# Mutating a minibinder against a Bacillota DUF503 domain-containing protein

Target sequence: MYVGIMKVQVKLDEAFTLKDKRQIIKSVFERVKQKHNFSTGEVRDLDLINLSNWGFACVSNSYSHTEERLNKLEEFLQMDFRFEIIEVRREIINDID

Starting binder, 90 residues: HVNIKELIREFMLGYEPVPEGDAEELLNRLEAMLNSSDIRLRREAKKVLREIYRQARQQIHENGGEPLDEVIAVVTLDGETYRVRLRRIQ

Folding the sequences together gives this model.
């Protein structure tokens, strides 16, 4: 069993309130869940307006398929101009049990 | 392949560009850059779109958070300045 993990730090200079930030995040997470079938969550900096940290996870039966899904997710996030991606970290965990 | 008009309709706050010469030229250039295999060109195009988005959001914020019928963004690409008029999608 393979678990794909992606952590993304973004800058939201265009958000003026926490409501603005939350609207963008909700839109992004809904699209990621619908189009790419990842688990999603804001994992850090929840009380900051202009910075956010997002976690994404998926389950797969092969390393190469997991890698392909992470690549597609990253490409999807790169196309969204409502935020600036400042860091991406990726990990694939193999559970051999 | 990226369709820039669909991208803008999806993310630009419910606004679309008015089809004027300068804006049309900019959009065509941005679309070509977004579809480039060169990640640096894709990133540059995204930066321009984000600046248009920032200016639109700032004008709405200055209007008490209420939508405007029209917003105007001024952006630069390769040293050339473009004026983009955006109208609210009805």
């Amino acid at each position: 069993m393979y678990v794909g993990i992606m952590k993304v730090q973004v800058k939201l200079d265009e958000a003026f309130t926490l409501k603005d930030k939350r609207q963008i995040i909700k839109s992004v997470f809904e699209r990621v869940k619908q189009k790419h079938n990842f688990s999603t969550g804001e994992v850090r900096d929840l009380d900051l307006i202009n910075l956010s940290n997002w976690g994404f996870a998926c389950v797969s039966n092969s390393y190469s398929h997991t890698e392909e899904r992470l690549n597609k997710l990253e490409e999807f996030l790169q196309m969204d101009f409502r935020f600036e991606i400042i860091e991406v970290r990726r990990e694939i965990i193999n559970d051999i049990d | 392949h990226v369709n820039i008009k669909e991208l803008i309709r999806e993310f630009m706050l419910g606004y679309e560009p008015v089809p004027e010469g300068d804006a049309e030229e900019l959009l065509n250039r941005l679309e070509a850059m977004l579809n480039s295999s060169d990640i640096r060109l894709r990133r540059e195009a995204k930066k321009v779109l984000r600046e248009i988005y920032r200016q639109a959001r700032q004008q709405i914020h200055e209007n008490g958070g209420e939508p405007l019928d029209e917003v105007i963004a001024v952006v630069t690409l390769d040293g050339e300045t473009y004026r983009v008029r955006l109208r609210r999608i009805q």

The site on the DUF503 protein centred on a loop comprising Asp80, Phe81, Arg82 and Phe83, flanked by Gln78, Met79 and Glu84. A second target loop supplied Glu14 and Phe16, and helical residues from Asp20 to Lys35 completed the surface. The binder faced it mainly with helices 1 and 3.

All structures and outcomes below are a structural model's predictions, plausible but never checked by experiment. Each mutant was compared with the parent sequence, meaning the best design at that point.

## p.Tyr53Lys

Predicted affinity for the p.Tyr53Lys mutant went down sharply. On binder helix 3, Tyr53 had rested against target Glu14, Phe81 and Arg82. The lysine mutant could not be placed reliably on the target, perhaps because a flexible, charged chain replaced a broad packing surface.

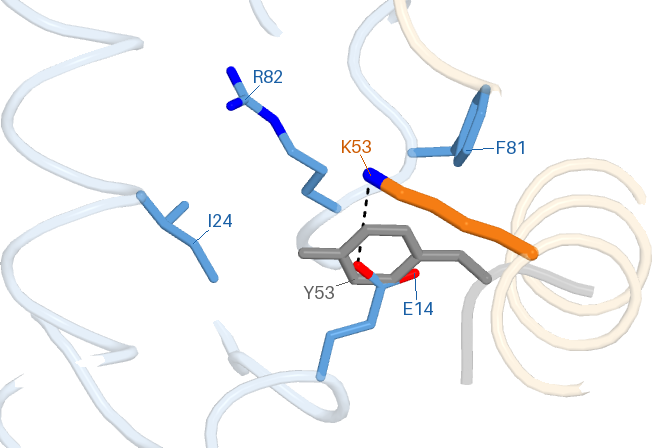
Binder p.Tyr53Lys, with the old side chain in gray, the new one in orange, and target Glu14, Ile24, Phe81 and Arg82 in blue. Only one of the repeated predictions is pictured each time, with dashes for its possible hydrogen bonds; the text goes by what most predictions agree on, which may be fewer bonds.

## p.Phe11Gln

Modelled binding, given p.Phe11Gln, rose greatly. On helix 1, Phe11 had touched target Arg31, Asp80, Phe81 and Arg82. Glutamine kept the last three and hydrogen-bonded to the Phe81 backbone, which a phenyl ring cannot do, while binder Arg50 gained a bond to the target's Phe83 backbone. Satisfying the loop's polar backbone probably helped. This mutant became the parent sequence.

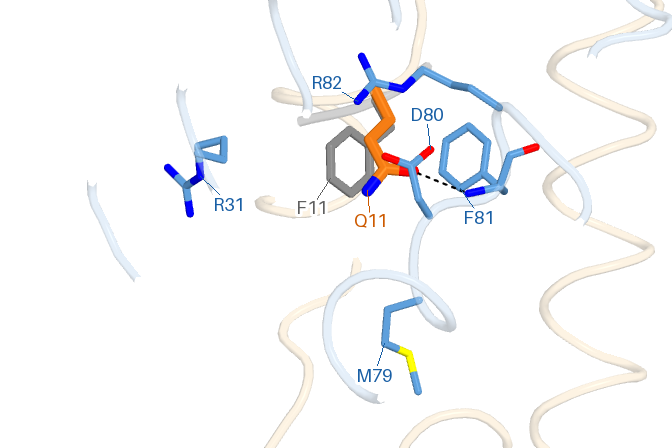
Binder p.Phe11Gln beside target Arg31, Asp80, Phe81 and Arg82.

## p.Tyr53Leu

Modelling suggested that, upon p.Tyr53Leu, the binder lost affinity. Leucine reached the same target residues as tyrosine, but binder Arg50 stopped packing against target Glu14 and Phe81, and binder His61 left target Phe16. A ring at position 53 may have helped seat the whole helix.

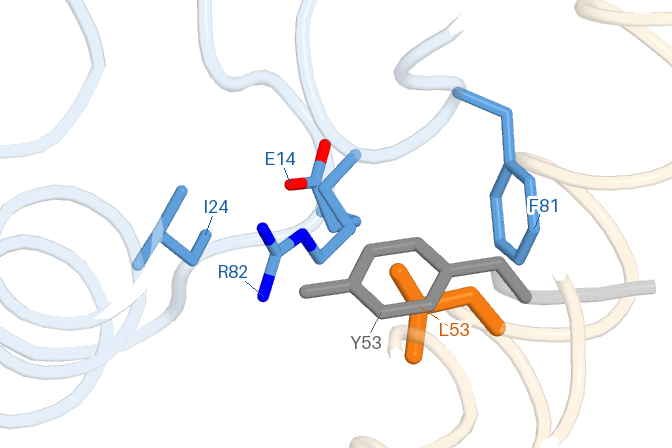
Binder p.Tyr53Leu beside target Glu14, Phe81 and Arg82.

## p.Gln11Tyr

Taken on its own, p.Gln11Tyr was predicted to disfavor binding. Tyrosine restored packing against target Arg31, but the hydrogen bonds to the target backbone at Phe81 and Phe83 disappeared. Those bonds seemed to be worth more than extra aromatic surface.

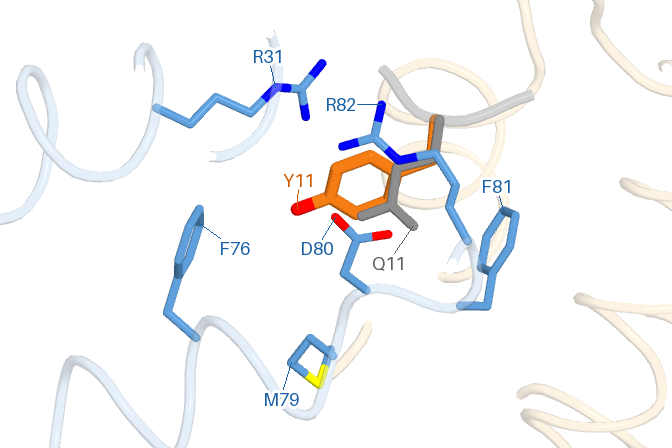
Binder p.Gln11Tyr with target Arg31, Asp80, Phe81 and Arg82.

## p.Gln11His and p.Ser37Lys

Bearing p.Gln11His and p.Ser37Lys, the binder was expected to bind far less strongly. Histidine hydrogen-bonded to target Arg31 and Arg82 instead of the Phe81 backbone. Binder loop position 37 had no lasting target contact before or after, making histidine the likelier cause, although the mutations were not separated.

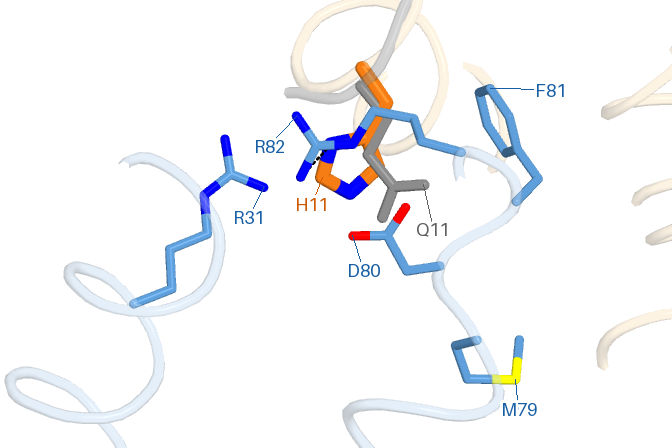
Binder p.Gln11His with target Arg31, Phe81 and Arg82.

## p.Gln11Pro and p.Arg57Lys

Predicted affinity for the mutant with p.Gln11Pro and p.Arg57Lys went down. Proline, which donates no hydrogen bond and can distort helices, lost target Asp80 and the bond to Phe81. On helix 3, Lys57 kept the salt bridge to target Asp20 but no longer reached Glu14. Either mutation could have contributed.

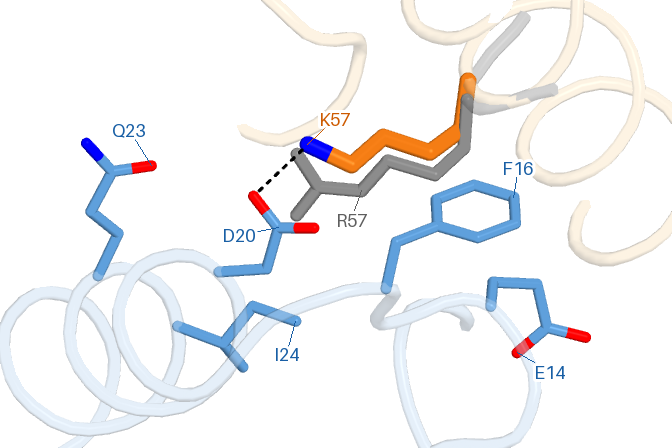
Binder p.Arg57Lys near target Glu14, Phe16 and Asp20.

## p.Glu10Ala and p.Leu49Phe

Computed binding, given p.Glu10Ala and p.Leu49Phe, dropped steeply. Alanine removed helix 1's salt bridge to target Arg31 and only grazed the surface. On helix 3, Phe49 met target Phe81 as leucine had, while binder Arg50 lost its packing against target Glu14. Lost charge pairing and added bulk were both plausible causes.

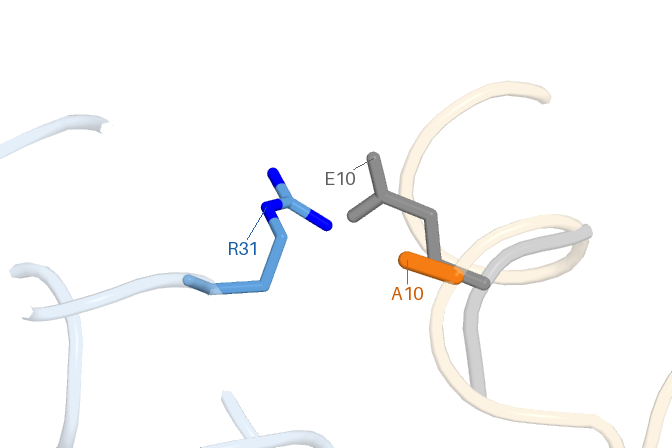
Binder p.Glu10Ala opposite target Arg31.

## p.Val2Met

Modelling suggested that, upon p.Val2Met, the binder retained about the same affinity. Both side chains lay against target Met79 from the binder's N-terminal loop, so the extra length found no new partner. Valine was kept.

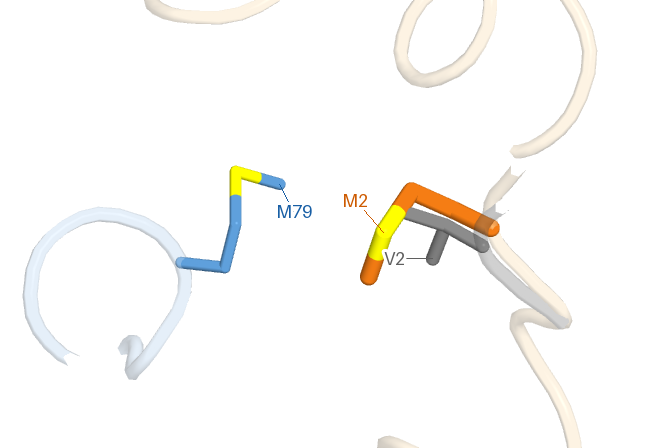
Binder p.Val2Met next to target Met79.

## p.Glu6Asp

By itself, p.Glu6Asp appeared roughly binding-neutral in the model. Neither acid at this helix 1 position held a steady target contact, which probably explained the tolerance. The parent sequence was unchanged.

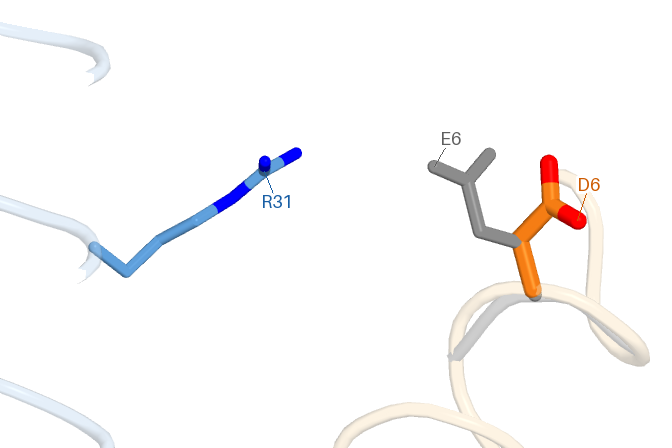
Binder p.Glu6Asp with target Arg31.

## p.Arg50Lys and p.Arg57Met

Bearing p.Arg50Lys and p.Arg57Met, the binder was predicted to bind more strongly. On helix 3, Arg50 had formed a salt bridge with target Glu14 and hydrogen bonds to the Lys11 and Phe83 backbones. Lysine only packed against Glu14 and paired with Glu84. Met57 kept arginine's packing against target Glu14, Phe16 and Asp20, without the Asp20 salt bridge. These sparser contacts did not explain the gain. Both mutations entered the parent sequence.

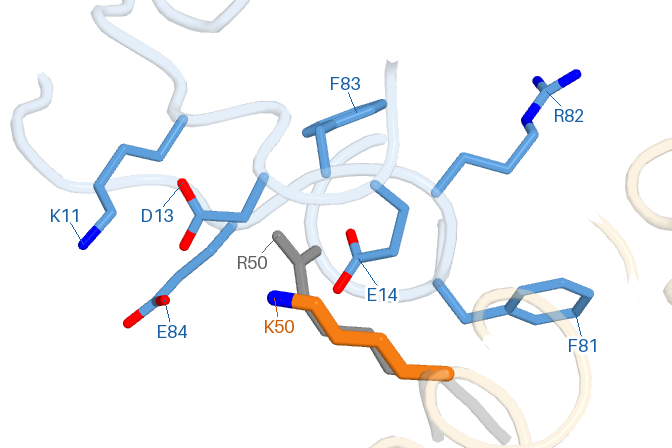
Binder p.Arg50Lys among target Lys11, Glu14, Phe83 and Glu84.

## p.Leu7Phe and p.Tyr53Phe

Predicted affinity for the mutant with p.Leu7Phe and p.Tyr53Phe went up. On helix 1, Phe7 added target Met79 to leucine's Phe81 contact, while binder Val2 lost Met79. Phe53 kept tyrosine's partners and added target Ile24, a plausible match for a ring without a hydroxyl. Binder Glu10 also gained a salt bridge to target Lys35, and binder Gln11 gained packing against Arg31 and a backbone hydrogen bond to Arg82. Both mutations were carried forward.

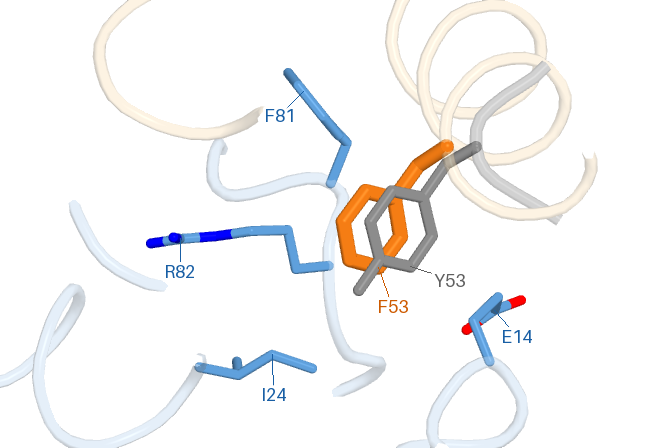
Binder p.Tyr53Phe among target Glu14, Ile24, Phe81 and Arg82.

## p.Phe7Leu and p.Phe53Gln

Modelled binding, given p.Phe7Leu and p.Phe53Gln, dropped sharply. Leu7 let go of target Met79, and Gln53 retained only Phe81, losing Glu14, Ile24 and Arg82. The new contacts of binder Glu10 and Gln11 vanished too. A polar amide seemed a poor substitute for the ring, though the reversion at position 7 may have contributed.

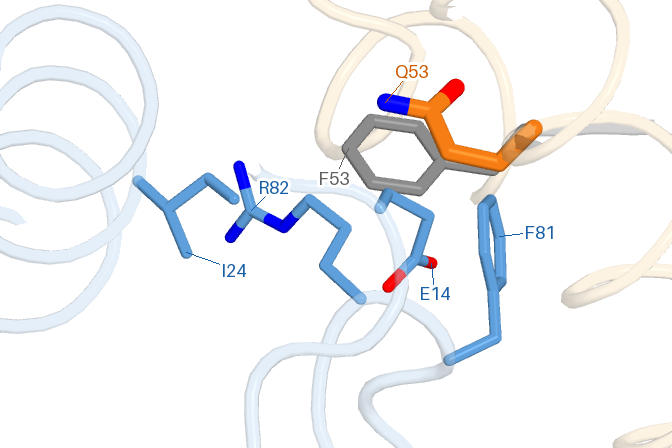
Binder p.Phe53Gln with target Glu14, Ile24, Phe81 and Arg82.

## p.Leu49Trp and p.Lys50Tyr

Modelling suggested that, upon p.Leu49Trp and p.Lys50Tyr, the binder lost a great deal of affinity. In the parent sequence, Leu49 touched target Phe81 and Lys50 now paired with target Glu14. The mutant gave no trustworthy bound arrangement, so crowding by adjacent rings and loss of the positive charge remained conjectures.

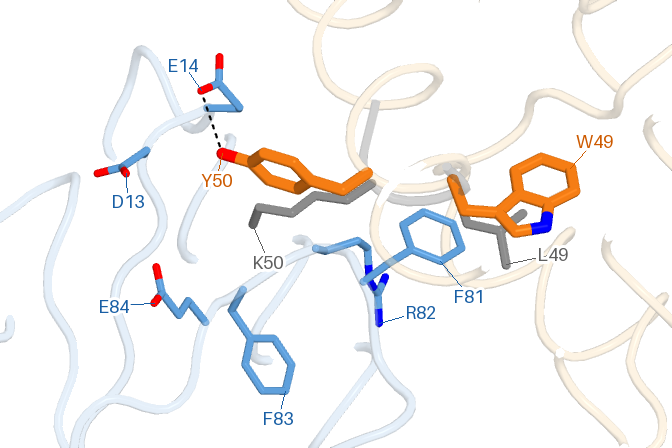
Binder p.Leu49Trp and p.Lys50Tyr with target Glu14, Phe81 and Glu84.

## p.Phe53Tyr

Taken on its own, p.Phe53Tyr was predicted to disfavor binding strongly. Restoring the hydroxyl cost the contact with target Ile24, and binder Gln11 slipped away from target Arg31. A polar tip probably suited nonpolar Ile24 poorly. This reversion isolated the value of Phe53, at least with binder Phe7 present.

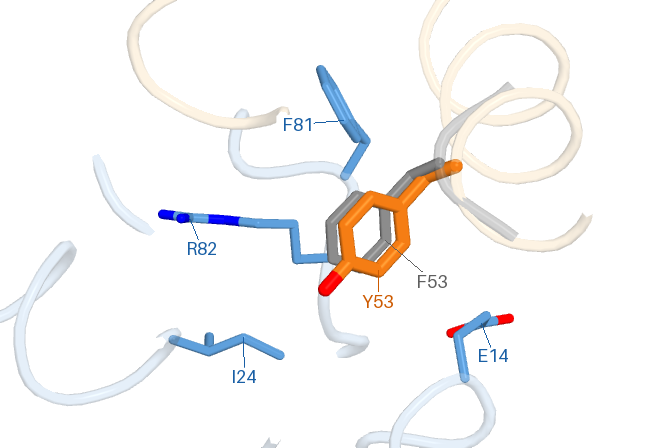
Binder p.Phe53Tyr beside target Glu14, Ile24, Phe81 and Arg82.

## p.Phe7Tyr and p.Leu13Lys

Bearing p.Phe7Tyr and p.Leu13Lys, the binder was expected to bind much less strongly. Tyr7 kept the ring's packing and added a hydrogen bond to the target's Met79 backbone. In a binder loop, Leu13 had covered target Gln23 and Ile24, whereas lysine held neither. Binder Glu10 also lost its bridge to target Lys35. Uncovering Ile24 was a plausible cause, but the hydroxyl was not tested alone.

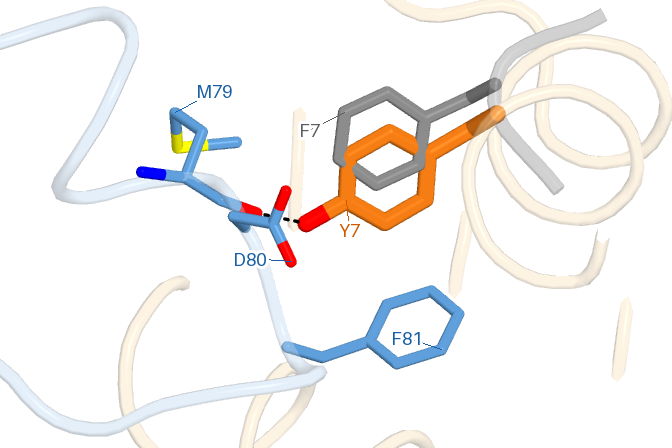
Binder p.Phe7Tyr near target Met79, Asp80 and Phe81.

## p.Leu49Val and p.Arg54Gln

Predicted affinity for the mutant with p.Leu49Val and p.Arg54Gln went down steeply. These helix 3 positions still touched target Phe81 and Glu14, respectively, so the contacts did not account for the loss. Valine's low helix propensity, or removal of a positive charge near Glu14, might have mattered.

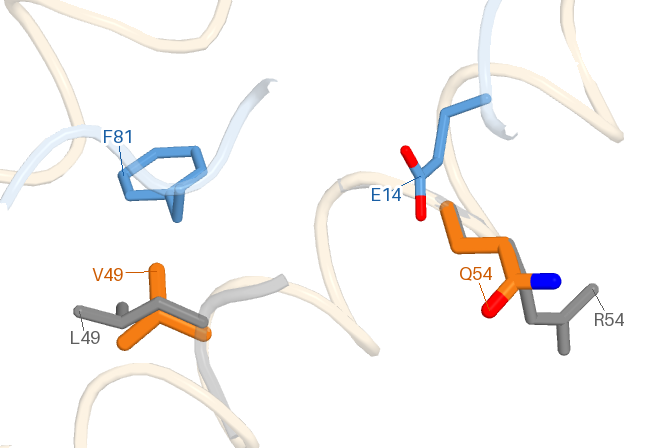
Binder p.Leu49Val and p.Arg54Gln with target Glu14 and Phe81.

## The final design

The best design combined p.Leu7Phe, p.Phe11Gln, p.Arg50Lys, p.Tyr53Phe and p.Arg57Met. Its predicted binding was far better than the starting binder's, and its interface was modelled with confidence.

Final sequence: HVNIKEFIREQMLGYEPVPEGDAEELLNRLEAMLNSSDIRLRREAKKVLKEIFRQAMQQIHENGGEPLDEVIAVVTLDGETYRVRLRRIQ

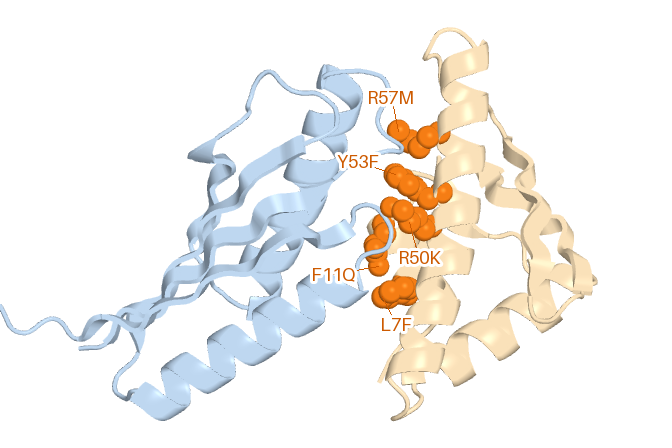
The whole final complex, with the target in pale blue, the binder in pale orange and side chains that differ from the start as orange spheres.

## What this target wants from a binder

The predictions favored surrounding target Phe81 with nonpolar side chains, here binder Phe7, Met12, Leu49 and Phe53, while binder Gln11 and Lys46 hydrogen-bonded to the nearby target backbone. The clearest preferences were glutamine at 11, which outperformed aromatic rings, and phenylalanine at 53, which reached target Ile24. Phe7 was never shown to help by itself.

On the weaker evidence of paired mutations, the predictions favored an acid at binder position 10 facing target Arg31 and Lys35, leucine at 13 over Ile24, Lys50 and Arg54 near target Glu14, and methionine at 57 against Phe16 and Asp20. Binder positions 2 and 6 tolerated conservative changes. The changes to avoid were polar or non-aromatic residues at 53, replacements of Gln11 that gave up its bond to the Phe81 backbone and, more tentatively, anything larger or smaller than leucine at 49.